# Antibody Fv substitutions at the surface of a bacterial GIY-YIG protein

The target was a bacterial GIY-YIG domain-containing protein, possibly one domain of a longer chain.

Target sequence: MRHSYVYILINETNTVLYIGVTNNLIKRIYQHKMKLASGFTSKYNVNKLIYYEIYEDITEAIKREKQLKGGSRKKKIDLIIKSNPNFTDLYQEIASS

Starting Fv: VH: QVQLVQSGAEVKKPGASVKVSCKASGYIIKSYLMNWMRQAPGQGLEWMGWILPLWDYTKYADKFQGRVTFTLDTSISTAYMELSRLRSDDTAVYYCARLSRYSTGFGYWGQGTLVTVSS VL: DVVMTQSPLSLPVTLGQPASISCRSSQSIVNINGNTNLHWYLQKPGQSPQLLIYKVSNRASGVPDRFSGSGSGTDFTLKISRVEAEDVGVYYCMQYSDGTFTFGQGTKLEIK

In silico complex, binder last:
Amino acid sequence: MRHSYVYILINETNTVLYIGVTNNLIKRIYQHKMKLASGFTSKYNVNKLIYYEIYEDITEAIKREKQLKGGSRKKKIDLIIKSNPNFTDLYQEIASS
Amino acid sequence: QVQLVQSGAEVKKPGASVKVSCKASGYIIKSYLMNWMRQAPGQGLEWMGWILPLWDYTKYADKFQGRVTFTLDTSISTAYMELSRLRSDDTAVYYCARLSRYSTGFGYWGQGTLVTVSS
Amino acid sequence: DVVMTQSPLSLPVTLGQPASISCRSSQSIVNINGNTNLHWYLQKPGQSPQLLIYKVSNRASGVPDRFSGSGSGTDFTLKISRVEAEDVGVYYCMQYSDGTFTFGQGTKLEIK
Repeated sequence: MRHSYVYILINETNTVLYIGVTNNLIKRIYQHKMKLASGFTSKYNVNKLIYYEIYEDITEAIKREKQLKGGSRKKKIDLIIKSNPNFTDLYQEIASS
Repeated sequence: QVQLVQSGAEVKKPGASVKVSCKASGYIIKSYLMNWMRQAPGQGLEWMGWILPLWDYTKYADKFQGRVTFTLDTSISTAYMELSRLRSDDTAVYYCARLSRYSTGFGYWGQGTLVTVSS
Repeated sequence: DVVMTQSPLSLPVTLGQPASISCRSSQSIVNINGNTNLHWYLQKPGQSPQLLIYKVSNRASGVPDRFSGSGSGTDFTLKISRVEAEDVGVYYCMQYSDGTFTFGQGTKLEIK
């Protein structure tokens, strides 16, 4: 079963957020870190993975992505803090498992 | 070398307020949660809440909601905990602490501030 | 709210002998990422607490390998394979979930 992911990136100073969706989280985050994925994240150095959700269905992941993009910054921060209050880059954790 | 240095001991009367400071060095204070705990004499540790200064975001433990306020002065890298309407059972050592870099464990602690509330 | 329950609350131990401390949560503390944010601290007499074990089983920097943590679900254990005099103090487990931290009551380890 191939999963879909909704994810949140942040820059090094924790001031700029980016919401995305993918069916290959590890590859997509690597592309962001190598500045091969998005003009926005490349320009603002937004490549630290701080949050993700796993979905069986890409359609549900896309709906969630839109919901998060439409929500307030406070709602995004609330969500992140519940699991990752340090704003730790989760990339190494997912890449090594 | 992260260091957290707290203000000195205080003696207060019931009904008063106390403001404990926690001066941080060795990191950028506004980018990390600052947590506050207390420990009554001979008792265990109790979490009071945290402040995330970058977005003016706080979380208070239910027990302290309405009596505690966390603030930060980034110009002097100092966090503050103010507890109002003090009672004798607020007598405790108060700690500030920061999470370790790679976990939600508290890796860095202040030395503690004894607050004594007596009539 | 999650309640963390430690046992025993008092633990006299002979030097060189093993020690074991139990910590139980009132509900699962596994977060959405699958992490179990269960940590252990030692508070030596007259000192601030210090982190010993993070995320169930990981030793903090500088912590001797005679300390180990284990557990899953709601049951967690801290073990000291050979107690030394410097291990005296109060041990706390602590959890983080849903934006809040909760400590166990503490276990006082003493040399008998």

The site comprised a helix spanning Arg73 to Ser83, loops at Thr13 to Thr15 and Pro85 to Thr88, and neighbouring residues including Tyr52, Leu90 and Glu93. All structures and outcomes here were predicted by computation, and none came from an experiment.

Numbering is sequential along each chain, not by an antibody scheme, and residues without a heavy-chain or light-chain label are the target's. Each mutant was built on and compared with the baseline, the best design up to that point.

## The helix and the Tyr52 patch

The first mutant combined heavy-chain Y57E with light-chain N31E. The tyrosine had rested against Lys74, Ile77 and Ile81 and hydrogen-bonded to Asp78, while the asparagine had grazed Ser83. Predicted affinity decreased sharply. The complex could not be modelled reliably, so repulsion between the heavy-chain glutamate and Asp78 remained only a plausible explanation.

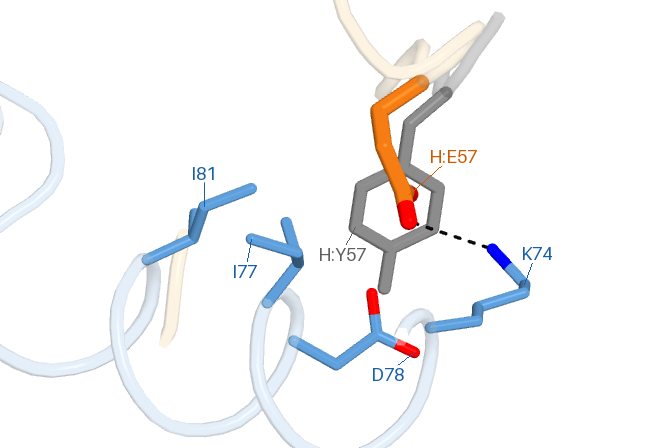
Heavy-chain Y57E, with the old side chain gray, the new one orange, and target Lys74, Ile77, Asp78 and Ile81 blue. Here and below, any dashes link polar atoms that lie close in one sampled model; a bond that most other predictions lack is treated as absent in the text.

Heavy-chain T58I and R101D came with light-chain N33Y. The threonine had lacked a stable contact, the arginine backbone had hydrogen-bonded to Asn86, and the asparagine had brushed Tyr52, Ser83 and Leu90. The combination was predicted to improve binding and became the baseline. The new tyrosine lay against all three of those residues and hydrogen-bonded to the Tyr52 backbone. Its ring probably filled space left by asparagine, since the isoleucine gained no contact and the aspartate only skimmed Asn86 and Thr88, but no substitution was isolated.

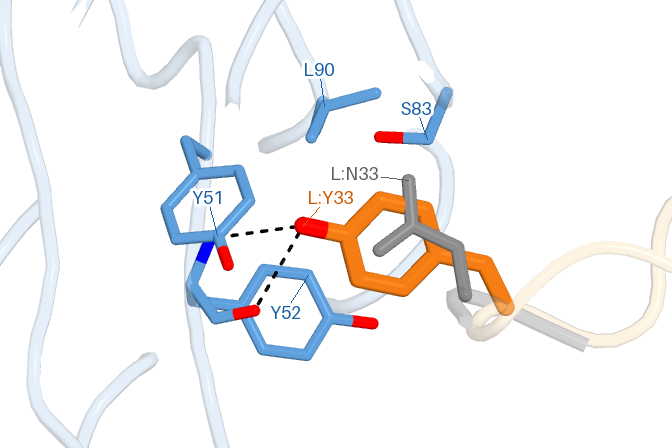
Light-chain N33Y beside target Tyr51, Tyr52, Ser83 and Leu90.

## The Asn86 and Thr13 loops

Heavy-chain S100A and Y102G were joined by light-chain Y96H. Both heavy-chain residues had met Asn86, the serine through its backbone and the tyrosine only faintly. Light-chain Tyr96 had contacted Pro85 and hydrogen-bonded to the Ile81 backbone. The modelled interaction got weaker. Histidine kept Pro85 but lost the bond, perhaps through shorter reach, and that loss may have mattered with little gained to offset it.

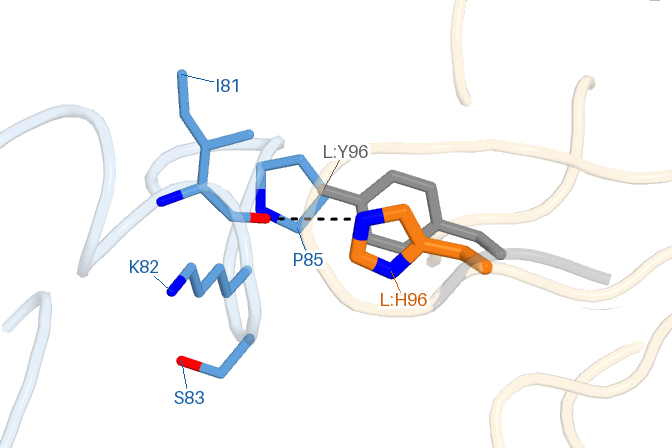
Light-chain Y96H with target Ile81, Lys82, Ser83 and Pro85.

Heavy-chain Y102G was next paired with heavy-chain S103T, replacing a serine whose backbone hydrogen-bonded to Asn86. Predicted affinity was essentially unchanged, and the baseline stood. Threonine preserved the bond and glycine grazed Asn86 and Thr88, suggesting that the removed ring had contributed little.

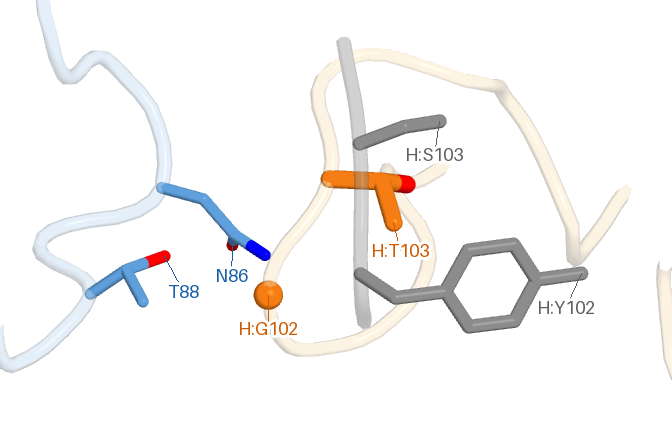
Heavy-chain S103T and Y102G near target Asn86 and Thr88.

The same pair was then combined with heavy-chain L54N, where leucine had leaned on Asn14 and Thr15. This mutant was predicted to boost binding, and all three substitutions were carried forward. The asparagine retained Thr15 and hydrogen-bonded to the Thr13 backbone. Heavy-chain Ser31 gained bonds to Thr13 and Asn14, and heavy-chain Leu33 reached Pro85, although heavy-chain Thr103 only brushed Asn86 and Thr88. Because the pair alone had been neutral, the gain pointed to L54N, whose amide presumably suited this polar loop.

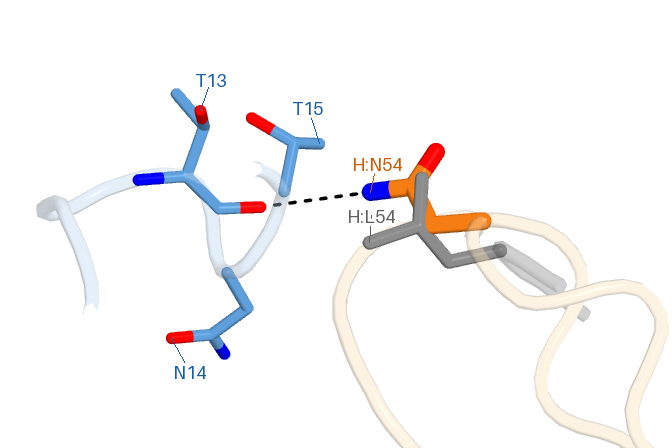
Heavy-chain L54N beside target Thr13, Asn14 and Thr15.

Heavy-chain S100A and G105A replaced the serine bonded to Asn86 and a glycine without a lasting target contact. The modelled interaction stayed about as strong, and neither was kept. The Asn86 bond survived, as expected of one made by the backbone, and the second alanine added no contact.

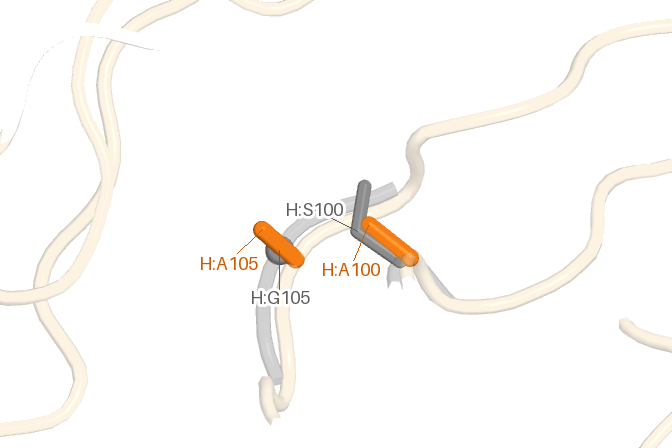
Heavy-chain S100A and G105A, with no target residue close enough to draw.

Heavy-chain L33M and N54T altered the leucine touching Pro85 and the asparagine engaging Thr13 and Thr15. Predicted binding held level, leaving the baseline in place. Methionine kept Pro85, while threonine kept Thr15 without the Thr13 bond. Gains elsewhere, including a backbone hydrogen bond between light-chain Asp98 and target Lys82, may have compensated.

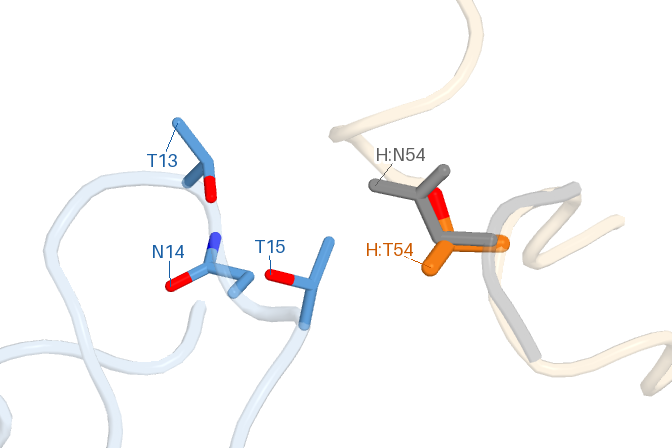
Heavy-chain N54T with target Thr13, Asn14 and Thr15.

## The helix face and its flanks

Heavy-chain K30A accompanied light-chain Y96H and S97T. Of the old residues, only the tyrosine had consistently engaged the target, at Ile81 and Pro85. The set was expected neither to help nor to hurt and was not retained. Histidine again lacked the Ile81 bond, and heavy-chain Asn54 lost its Thr13 bond. However, the threonine grazed Lys82 and light-chain Asp98 bonded to the Lys82 backbone, possibly balancing the losses.

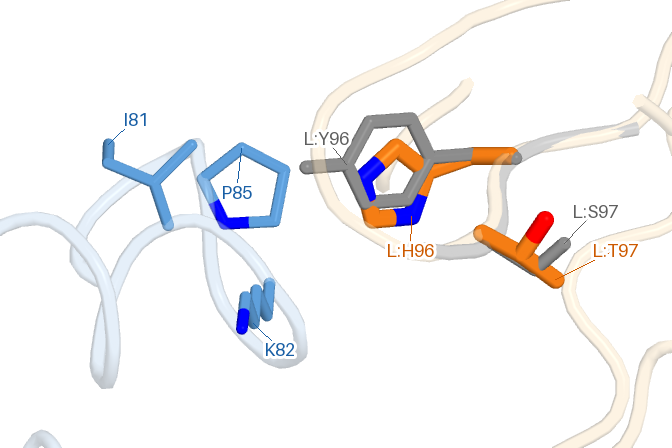
Light-chain Y96H and S97T near target Ile81, Lys82 and Pro85.

Another mutant carried heavy-chain L33N, Y57R and L99G. Both leucines had contacted Pro85, the second also Asn86, and the tyrosine had engaged Ile77, Asp78 and Ile81. These changes were predicted to impair binding severely. Arginine formed a salt bridge with Asp78 but approached the like-charged Lys74. Both leucines' packing was gone, as was the bond from heavy-chain Ser100 to Asn86. Lost nonpolar contact and repulsion could each have contributed.

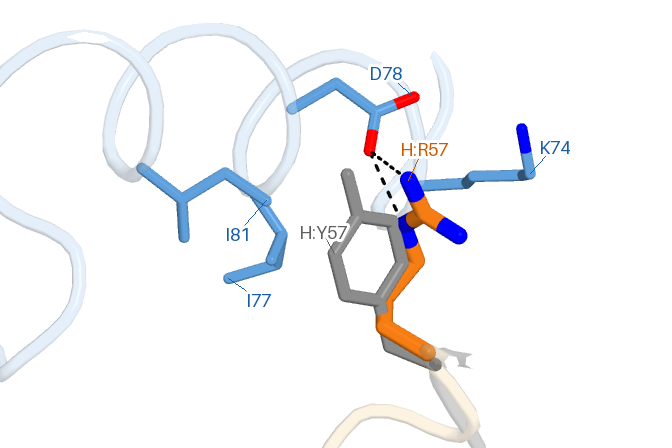
Heavy-chain Y57R among target Lys74, Ile77, Asp78 and Ile81.

Heavy-chain W55D and the reversion I58T were combined with light-chain N31D. The tryptophan had covered Ile10, Asn14, Thr15, Leu17, Arg73 and Ile77 and bonded to the Asn14 backbone. The isoleucine had no persistent partner, and the asparagine had skimmed Ser83. Predicted affinity hardly moved, so the baseline remained. Heavy-chain Asp55 kept Ile77 and formed a salt bridge with Arg73, while light-chain Asp31 settled against Ser83. Charge pairing may have made up for the lost ring.

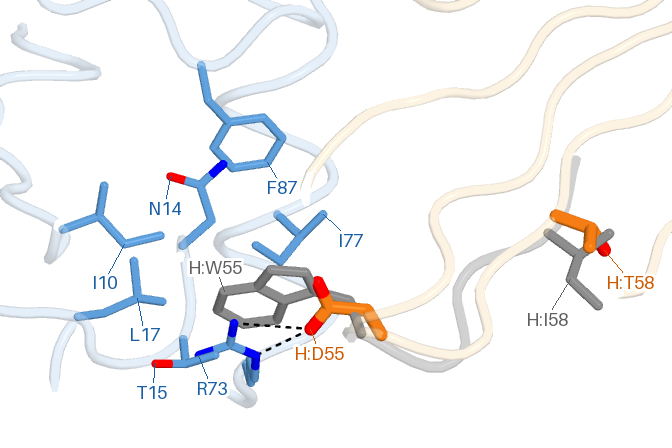
Heavy-chain W55D and I58T with target residues including Asn14, Leu17, Arg73 and Ile77.

Light-chain Y33I, Y96V and D98E replaced the tyrosine on the Tyr52 patch, the tyrosine at Ile81 and Pro85, and an aspartate grazing Lys82. The modelled interaction got much weaker. Isoleucine reached only Leu90, valine scarcely met Pro85, and light-chain Asn35 lost its hydrogen bond to Glu93. Closer contact with Lys82 and a salt bridge from light-chain Lys55 to Glu93 apparently could not replace two rings and their hydrogen bonds.

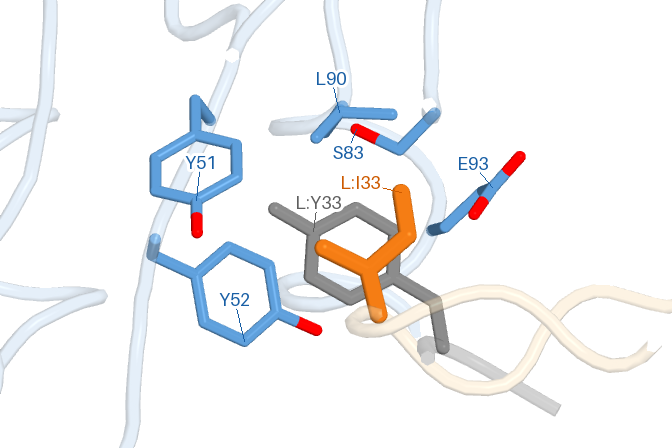
Light-chain Y33I beside target Tyr51, Tyr52, Ser83, Leu90 and Glu93.

Heavy-chain W55Y came with light-chain Y33R and Y96L, changing the tryptophan between Asn14 and Ile77 and the same two tyrosines. Predicted affinity decreased steeply. The new tyrosine and arginine preserved the bonds to the Asn14 and Tyr52 backbones, respectively, and light-chain Asp98 gained a salt bridge with Lys82. Leucine could not bond to Ile81, however, and light-chain Asn35 again lost Glu93. Those losses and reduced aromatic packing may together have outweighed what remained.

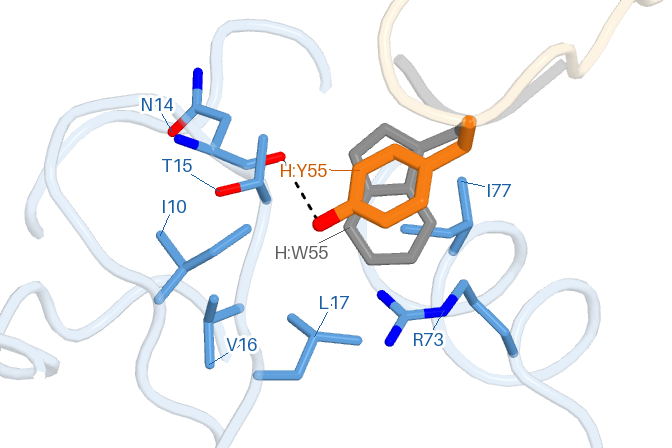
Heavy-chain W55Y with target residues including Asn14, Thr15, Arg73 and Ile77.

Heavy-chain Y57K and light-chain N31L replaced the tyrosine at Ile77, Asp78 and Ile81 and the asparagine near Ser83. Binding was predicted to be similar, and the pair was not adopted. Lysine kept Ile77 and formed a salt bridge with Asp78, while leucine brushed Lys82. The bridge may have offset contacts lost at Ile81, Pro85 and Thr13.

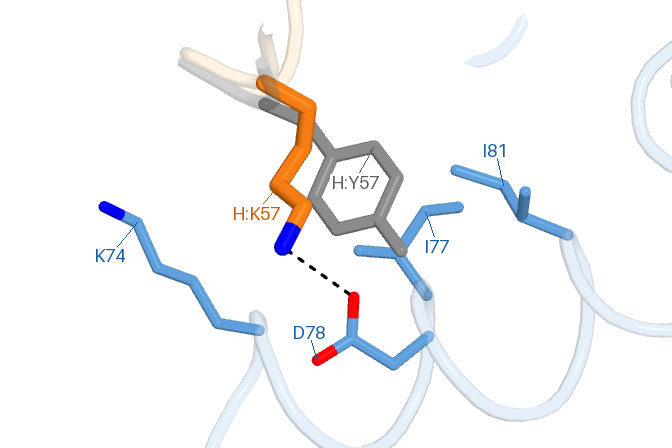
Heavy-chain Y57K among target Lys74, Ile77, Asp78 and Ile81.

Heavy-chain K30A and S100A were then paired. The lysine had made no regular contact, and the serine backbone had bonded to Asn86. Predicted affinity increased, making this the baseline. The Asn86 bond persisted, nothing new formed, and heavy-chain Trp55 lost packing against Asn14 and Thr15, so the contacts did not explain the gain.

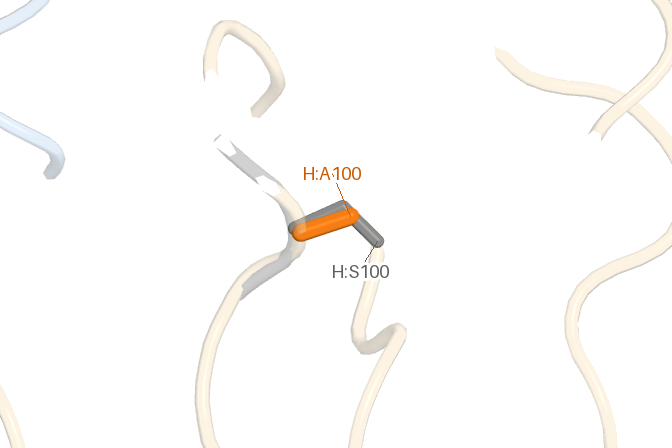
Heavy-chain S100A, with no target residue near enough to show.

Heavy-chain W55E and Y57K were combined with light-chain Y96F. The tryptophan had engaged Asn14, Leu17, Arg73 and Ile77, and the tyrosines had hydrogen-bonded to Asp78 and the Ile81 backbone, respectively. The substitutions were predicted to diminish binding. Glutamate and lysine formed salt bridges with Arg73 and Asp78, but phenylalanine lacked the hydroxyl for Ile81, and heavy-chain Ser31 lost its bonds to Thr13 and Asn14. Charge pairing seemingly could not cover these combined losses.

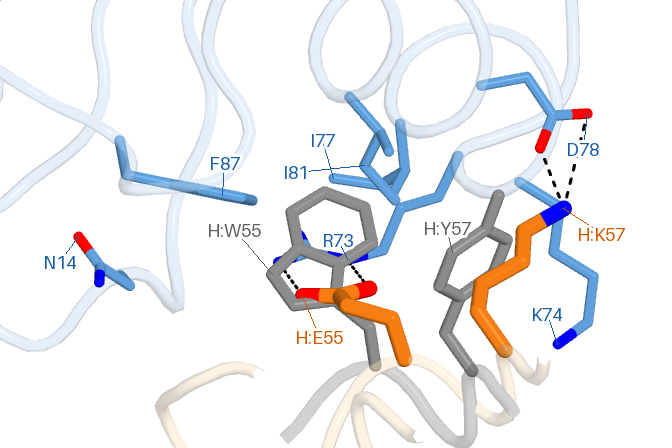
Heavy-chain W55E and Y57K with target residues including Asn14, Arg73, Lys74, Ile77 and Asp78.

## The whole interface

The best design carried heavy-chain K30A, L54N, T58I, S100A, R101D, Y102G and S103T, plus light-chain N33Y. Its interface was modelled with confidence, and its predicted binding was far stronger than that of the starting Fv.

Final Fv: VH: QVQLVQSGAEVKKPGASVKVSCKASGYIIASYLMNWMRQAPGQGLEWMGWILPNWDYIKYADKFQGRVTFTLDTSISTAYMELSRLRSDDTAVYYCARLADGTTGFGYWGQGTLVTVSS VL: DVVMTQSPLSLPVTLGQPASISCRSSQSIVNIYGNTNLHWYLQKPGQSPQLLIYKVSNRASGVPDRFSGSGSGTDFTLKISRVEAEDVGVYYCMQYSDGTFTFGQGTKLEIK

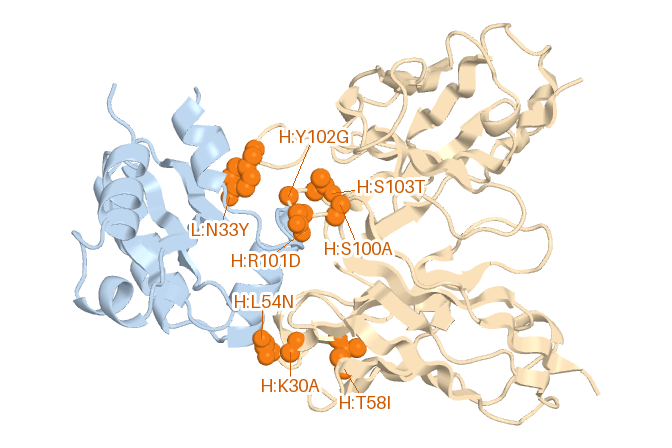
The final complex, with the target pale blue, the binder pale orange, and side chains that differ from the start as orange spheres.

The predictions favored aromatic side chains that combined packing with a hydrogen bond: light-chain Tyr33 on Tyr52, Ser83 and Leu90, light-chain Tyr96 at Ile81 and Pro85, and heavy-chain Trp55 and Tyr57 along the helix. The Thr13 loop favored a small polar residue, asparagine or threonine, at heavy-chain position 54. Heavy-chain Leu33, Trp50, Leu52 and Leu99 supplied nonpolar cover for Ile77, Ile81, Pro85 and Phe87, and light-chain Asn35 gave Glu93 a polar partner. Asn86 was held largely by heavy-chain backbone, with small side chains sufficing at positions 100, 102 and 103.

A complementary charge, aspartate at heavy-chain position 55 or lysine at 57, was tolerated without predicted gain. The predictions disfavored mutants that placed glutamate or arginine at heavy-chain position 57, stripped the leucines from Pro85, or replaced several interface aromatics at once, although each of these changes was seen only alongside others.